# Fitting a minibinder to ribosomal protein uS8

A tryptophan ends the chain of small ribosomal subunit protein uS8 from the Microgenomates group. It lay at the site studied here, among strands bearing both charged and nonpolar side chains, beside a loop containing leucine, arginine, glycine and isoleucine. The binder was a helical miniprotein of 88 residues.

Target sequence: MNYQVSDFVTRIKNASLAKRKKVLMPFSRINKSIGEILVKENFLKELKEEIVEDRKFLSAYIRYEKREPIFNDALIVSKPSLRVYTKAKDVFKLRGIGVSIFSTSKGIMTDKEAKKEGVGGELLFKIW

Starting binder: DKYKELVKIFEKLVEEIKEGKPLENIKKNVELLKRLGKENSKKAYLKLANIFEVQILVLPNIKDKKELEEVKKEYIEKGEKVLKKLKQ

All structures were computer models, and every effect on binding was predicted from them rather than measured. Each variant was compared with the template, meaning the best design up to that point. Substitutions always refer to the binder.

## K47I and L57F

In the binder's third helix, Lys47 formed a salt bridge with target Asp73 and lay against Trp128, near the like-charged Lys13. Binder Leu57 rested on target Phe92. Substituting both reduced predicted binding, and the starting design remained the template.

The binder shifted, with Ile47 retaining only Trp128 and Phe57 meeting target Thr86, Asp90 and Leu94. Binder Glu53 lost its salt bridge to target Lys126. The bulkier ring may have displaced the helix, though nonpolar isoleucine may also have suited its charged surroundings poorly.

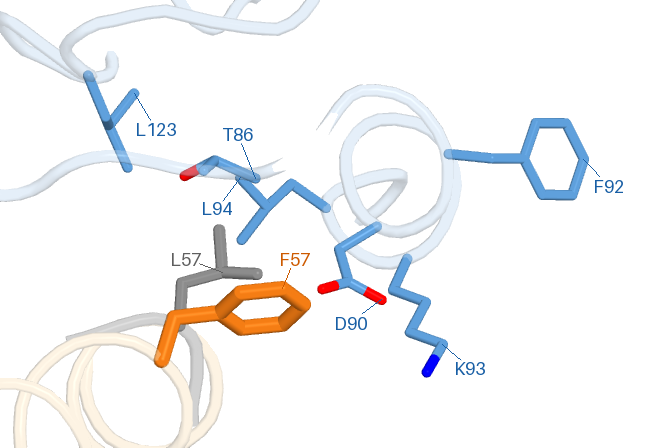
L57F near target Thr86, Asp90, Phe92 and Leu94, with the old side chain gray, the new one orange and target residues blue. Here and below, any dashes link polar atoms that lie close in one sampled model; some don't hold up in repeat predictions, and the text doesn't count them.

## N50V and E53I

Binder Asn50 hydrogen-bonded to target Lys126 and touched Trp128, while Glu53, a turn further along, paired with the same lysine and touched Leu94. With both replaced, predicted binding was greatly reduced.

No reliable bound arrangement emerged. Valine and isoleucine side chains cannot accept hydrogen bonds, so the target lysine was probably left without polar partners.

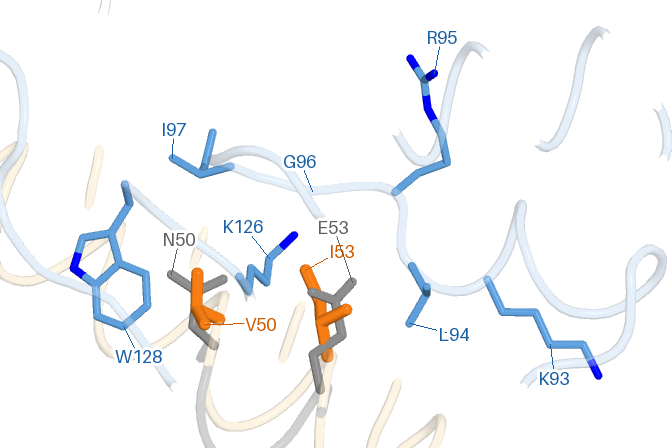
N50V and E53I with target Leu94, Lys126 and Trp128.

## K47Q and E53K

This variant altered both salt bridges from the third helix, binder Lys47 to target Asp73 and binder Glu53 to target Lys126. A large reduction in predicted binding followed.

Again the complex could not be modelled with any certainty. Lysine at 53 would bring a positive charge toward target Lys126 and Arg95, a plausible source of repulsion, although the glutamine could also have contributed.

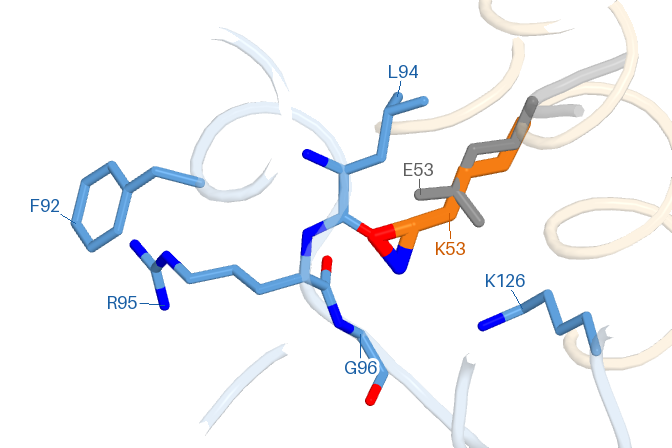
E53K beside target Leu94, Arg95 and Lys126.

## K47V and Y75F

Binder Lys47 reached target Asp73 and Trp128, whereas Tyr75, in the binder's fourth helix, only grazed target Leu75, Ile76 and Val77. The pair of substitutions sharply reduced predicted binding.

Val47 kept only Trp128, and Phe75 made no persistent contact. The binder moved, and its Glu53 again parted from target Lys126. Losing a charge and a hydroxyl together may have unsettled the helices' placement.

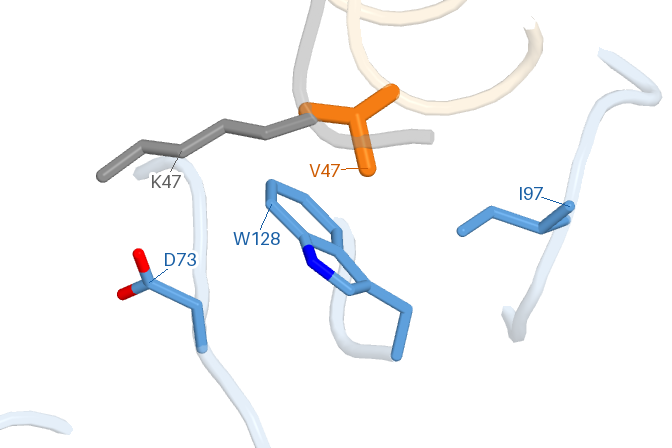
K47V with target Asp73, Ile97 and Trp128.

## L46I and L57V

Two leucines in the third helix became β-branched residues. Binder Leu46 had touched target Ile97, and Leu57 had touched target Phe92. Predicted binding improved, and this variant became the template.

Ile46 reached Trp128 as well as Ile97, while Val57 sat lightly by target Val84, Thr86 and Leu123. The binder gave up its contacts from Lys27 and position 57 to target Phe92. A shorter side chain at 57 may have let the helix settle against the strands, but the gain belonged to the pair.

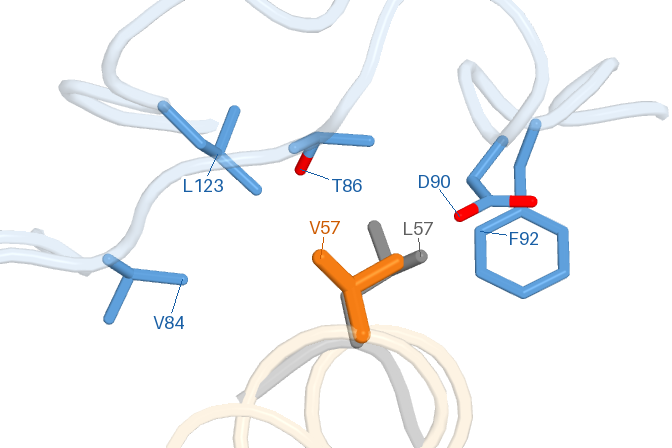
L57V among target Val84, Thr86, Phe92 and Leu123.

## K38E and I62V

Lys38, in the binder's second helix, leaned on target Ile97, and binder Ile62, in a loop, touched target Leu82. Predicted binding was essentially unchanged, so neither substitution was carried forward.

Both new residues kept the same partners. Glutamate, like lysine, has methylene groups that can lie against isoleucine, which may explain why the charge reversal was tolerated.

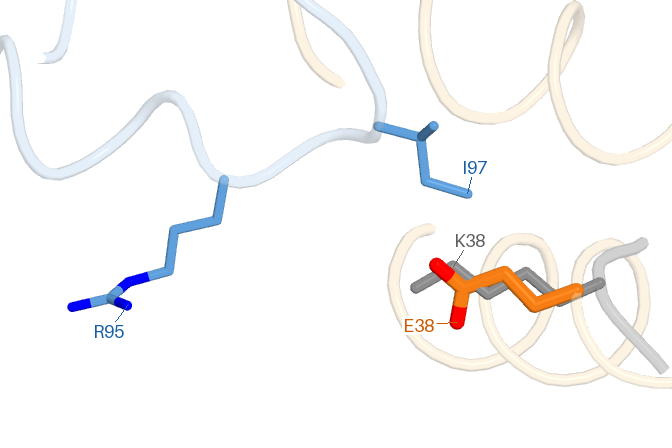
K38E near target Arg95 and Ile97.

## N50Y and V57L

In the template, binder Asn50 hydrogen-bonded to target Lys126 and the backbone of Ile97, and also touched Trp128. Binder Val57 skimmed target Val84, Thr86 and Leu123. Enlarging both greatly reduced predicted binding.

Tyr50 bonded to the backbone of target Leu94 and Ile97 but no longer to Lys126, and Leu57 met target Asp90. Binder residues 38 and 46 lost hold of Ile97. The added bulk probably disturbed the fit along the loop.

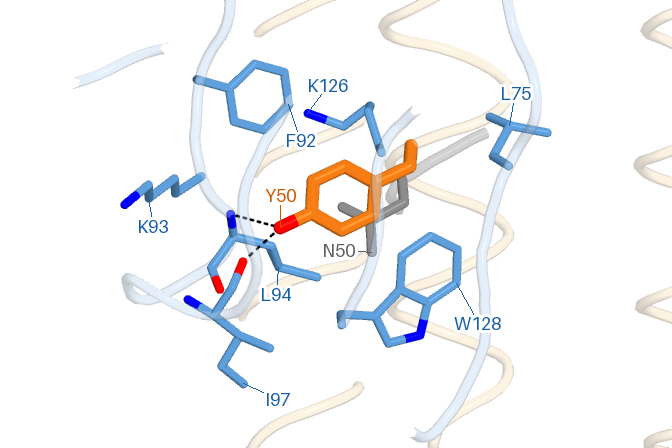
N50Y with target Leu94, Ile97, Lys126 and Trp128.

## I46E and K47H

Binder Ile46 lay against target Ile97 and Trp128, next to Lys47 and its salt bridge to target Asp73. Here too, predicted binding was reduced by a wide margin.

Glu46 retained Ile97 but lost the tryptophan, and His47 touched Asp73 and Trp128 without forming a salt bridge. One likely cost was placing a carboxylate against a nonpolar patch, where it would shed water without gaining a partner.

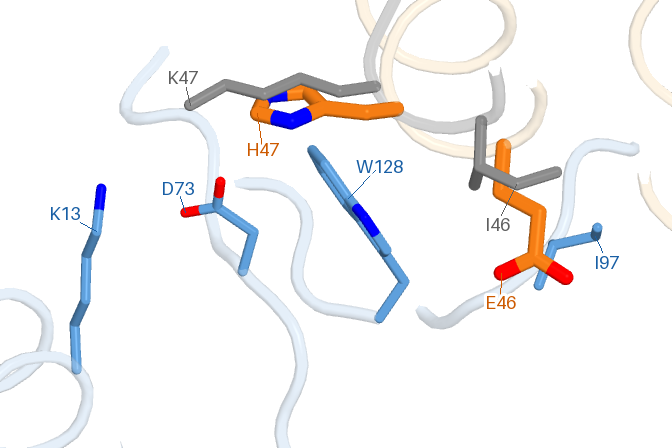
I46E and K47H with target Lys13, Asp73, Ile97 and Trp128.

## K38E and Q55L

Binder Lys38 rested against target Ile97, while Gln55, in the third helix, had no lasting contact with the target. The combination improved predicted binding and was adopted as the template.

Glu38 still touched Ile97, and Leu55 remained out of contact, so the interface offered no clear explanation. Since K38E had made little difference alongside I62V, leucine may have helped by stabilizing the binder itself, although it was never tested alone.

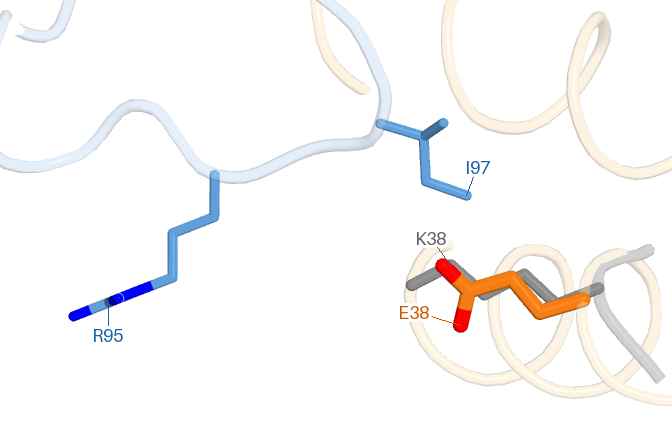
K38E alongside target Arg95 and Ile97.

## E38D and E53K

Binder Glu38 touched target Ile97. Binder Glu53 paired with target Lys126 and hydrogen-bonded to the backbone of Arg95. Replacing them reduced predicted binding severely.

The binder took up a different position, with Asp38 out of contact and Lys53 against target Leu24. The hydrogen bond from binder Asn50 to Lys126 also disappeared. Both variants carrying E53K had now lost their original placement, suggesting that this site disfavored a positive charge at 53.

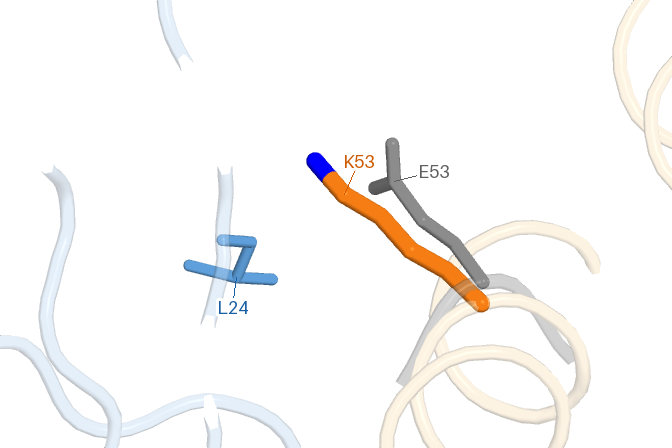
E53K and target Leu24, with the old binder superimposed on the new pose.

## K47T and I51V

Binder Lys47 contacted target Asp73 and Trp128, and Ile51, a turn away, brushed target Leu75. Shortening both left predicted binding reduced.

Thr47 touched and hydrogen-bonded to Trp128 but lost Asp73, while Val51 still brushed Leu75. The new hydrogen bond apparently did not make up for removing a long, charged side chain or trimming its neighbor.

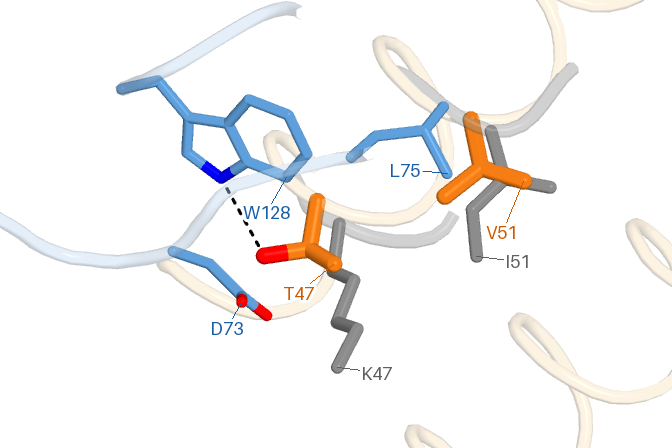
K47T and I51V with target Asp73, Leu75 and Trp128.

## K27E and N61A

Lys27, in the binder's second helix, no longer had a regular target partner. Binder Asn61, at the end of the third helix, hydrogen-bonded to the backbone of target Tyr85. Predicted binding was improved, and both substitutions entered the template.

Glu27 lay loosely by target Lys93, and Ala61 only skimmed Val84 and Tyr85. Binder Val57 now sat firmly against target Thr86 and Lys93. Closer seating of the helix, or attraction between Glu27 and Lys93, may have outweighed the lost hydrogen bond.

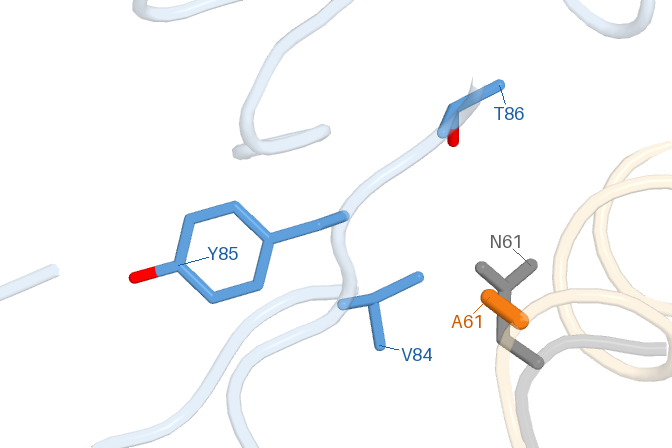
N61A beside target Val84, Tyr85 and Thr86.

## I56V and I62V

Binder Ile56 made glancing contact with target Lys93, as did binder Ile62 with target Leu82. Removing a carbon from each left predicted binding about unchanged, and the template stayed.

The valines preserved both light contacts, suggesting that these peripheral positions contributed little through their size.

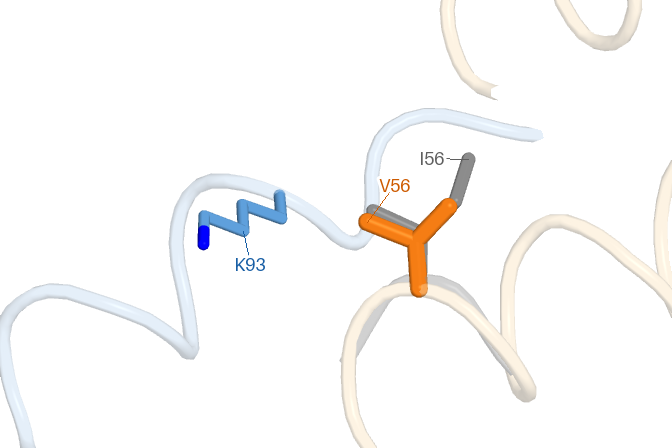
I56V next to target Lys93.

## E31P and K47L

Glu31, in the binder's second helix, formed a salt bridge with target Arg95, and binder Lys47 formed one with target Asp73. This variant had reduced predicted binding.

Pro31 fell out of contact, Leu47 kept only Trp128, and binder Asn50 lost its bond to the backbone of target Ile97. Proline lacks the amide hydrogen needed within a helix, so distortion may have compounded the loss of charged contacts.

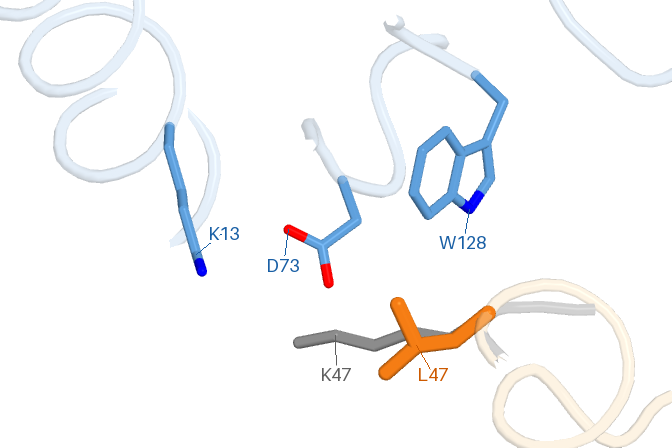
K47L with target Lys13, Asp73 and Trp128.

## E31F and V58F

Phenylalanine replaced both binder Glu31, the partner of target Arg95, and binder Val58, which rested on target Val84. The reduction in predicted binding was large.

Phe31 found no stable partner. Phe58 spread across target Val77, Leu82 and Val84, yet binder Asn50 lost its bond to the Ile97 backbone and Val57 lost target Lys93. The ring may have wedged the helix away from the loop, and the missing salt bridge may also have mattered.

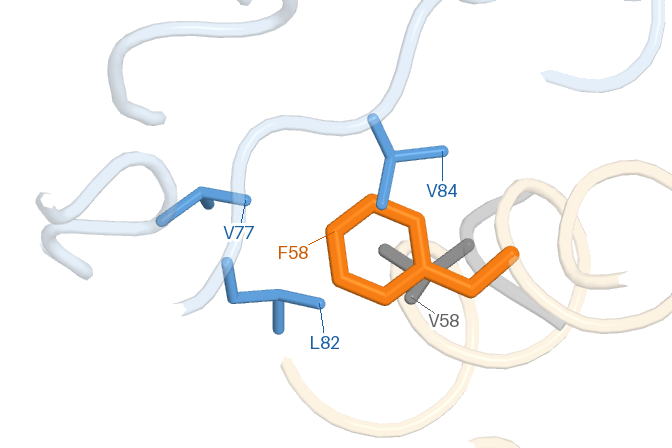
V58F against target Val77, Leu82 and Val84.

## V57A and P60G

Binder Val57 nestled among target Thr86, Lys93 and Leu94, while binder Pro60 grazed target Asp90 and Lys93. Predicted binding was reduced when both were made smaller.

Ala57 reached only Leu94, and Gly60 had no consistent contact. Alanine probably underfilled the space that valine occupied, and glycine may have loosened the end of the helix.

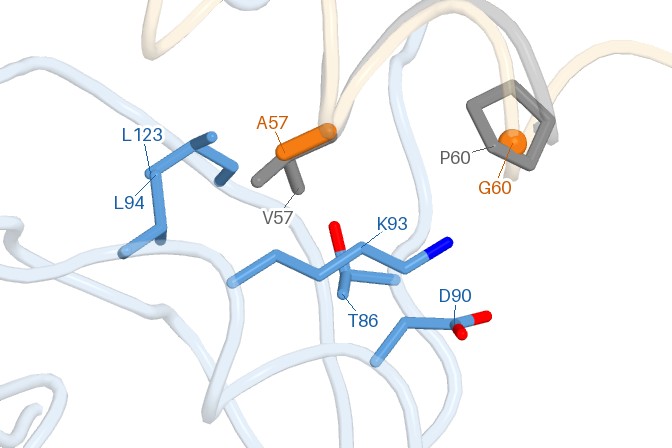
V57A and P60G with target Thr86, Asp90, Lys93 and Leu94.

## K47I and Y75F

Binder Lys47 still engaged target Asp73 and Trp128, and binder Tyr75 lightly touched target Leu75, Ile76 and Val77. Their replacement greatly reduced predicted binding.

Ile47 scarcely reached Trp128. Phe75 settled against target Leu75, but binder Asn50 lost its hydrogen bond to target Lys126. As with K47V and Y75F, removing these polar groups seemed to disturb the bonds around that lysine.

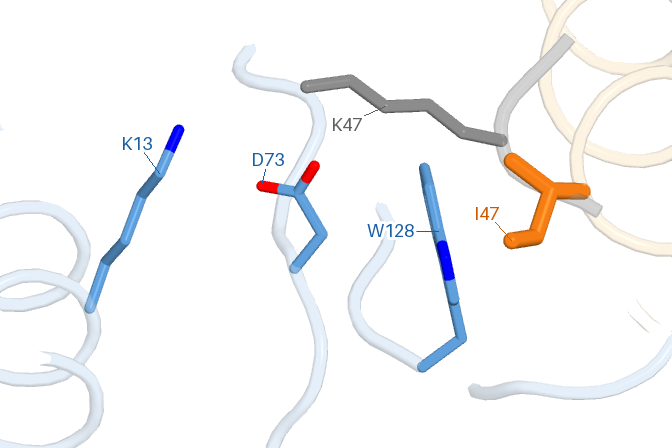
K47I near target Lys13, Asp73 and Trp128.

## K47E and I56T

Binder Lys47 sat between the opposite charges of target Asp73 and Lys13 and against Trp128, while binder Ile56 brushed target Lys93. Predicted binding was roughly unchanged, so the template was retained.

Glu47 kept Trp128 but faced the like-charged Asp73, and Thr56 still brushed Lys93. Binder Glu27 gained a salt bridge to Lys93, which may have compensated. The bridge to Asp73 thus appeared dispensable, perhaps because these mixed surroundings accepted a long side chain of either charge.

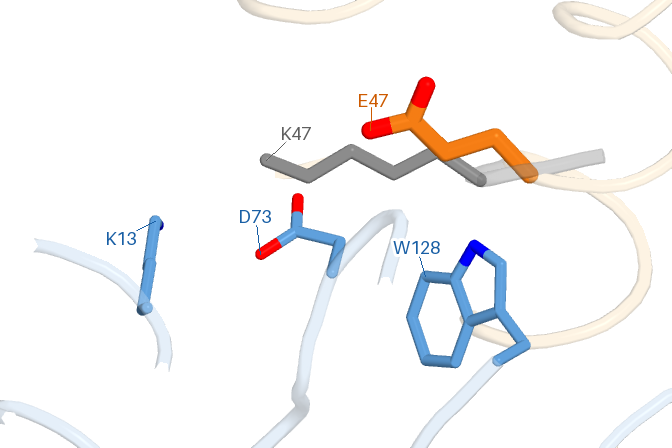
K47E with target Lys13, Asp73 and Trp128.

## The resulting design

The best design carried K27E, K38E, L46I, Q55L, L57V and N61A. Its predicted binding was greatly improved over the start, and its interface was modelled with confidence.

Final binder: DKYKELVKIFEKLVEEIKEGKPLENIEKNVELLKRLGEENSKKAYIKLANIFEVLIVVLPAIKDKKELEEVKKEYIEKGEKVLKKLKQ

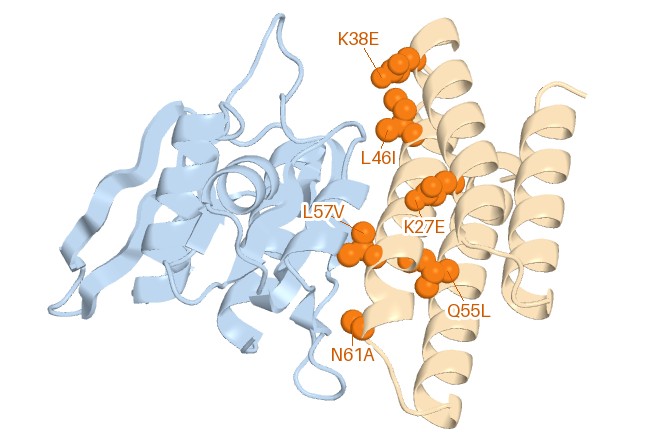
The whole final complex, with the target pale blue, the binder pale orange and side chains that differ from the start as orange spheres.

## What this target wanted from a binder

The predictions favored a helix anchored at target Lys126 by a small hydrogen-bonding residue, binder Asn50, and an acidic one, binder Glu53. Both also bonded to the backbone of the target loop from Arg95 to Ile97. Every variant altering either had greatly reduced predicted binding.

Around this polar center, the models favored modest aliphatic side chains on the binder: Ile46 against target Ile97, Val54 against Leu75 and Val77, Val57 among Thr86, Lys93 and Leu94, and Val58 against Val84. Binder position 47 did best with a long, charged residue beside Trp128, and position 31 with a glutamate facing Arg95. Positions 38, 56 and 62 tolerated some change.

The predictions argued against a positive charge at binder position 53, an acid at 46, uncharged residues at 47, aromatic bulk at 50, 57 or 58, and alanine at 57. Removing the Tyr75 hydroxyl and putting proline at 31 or glycine at 60 also accompanied losses. Because substitutions always came in pairs, each of these preferences remained an inference.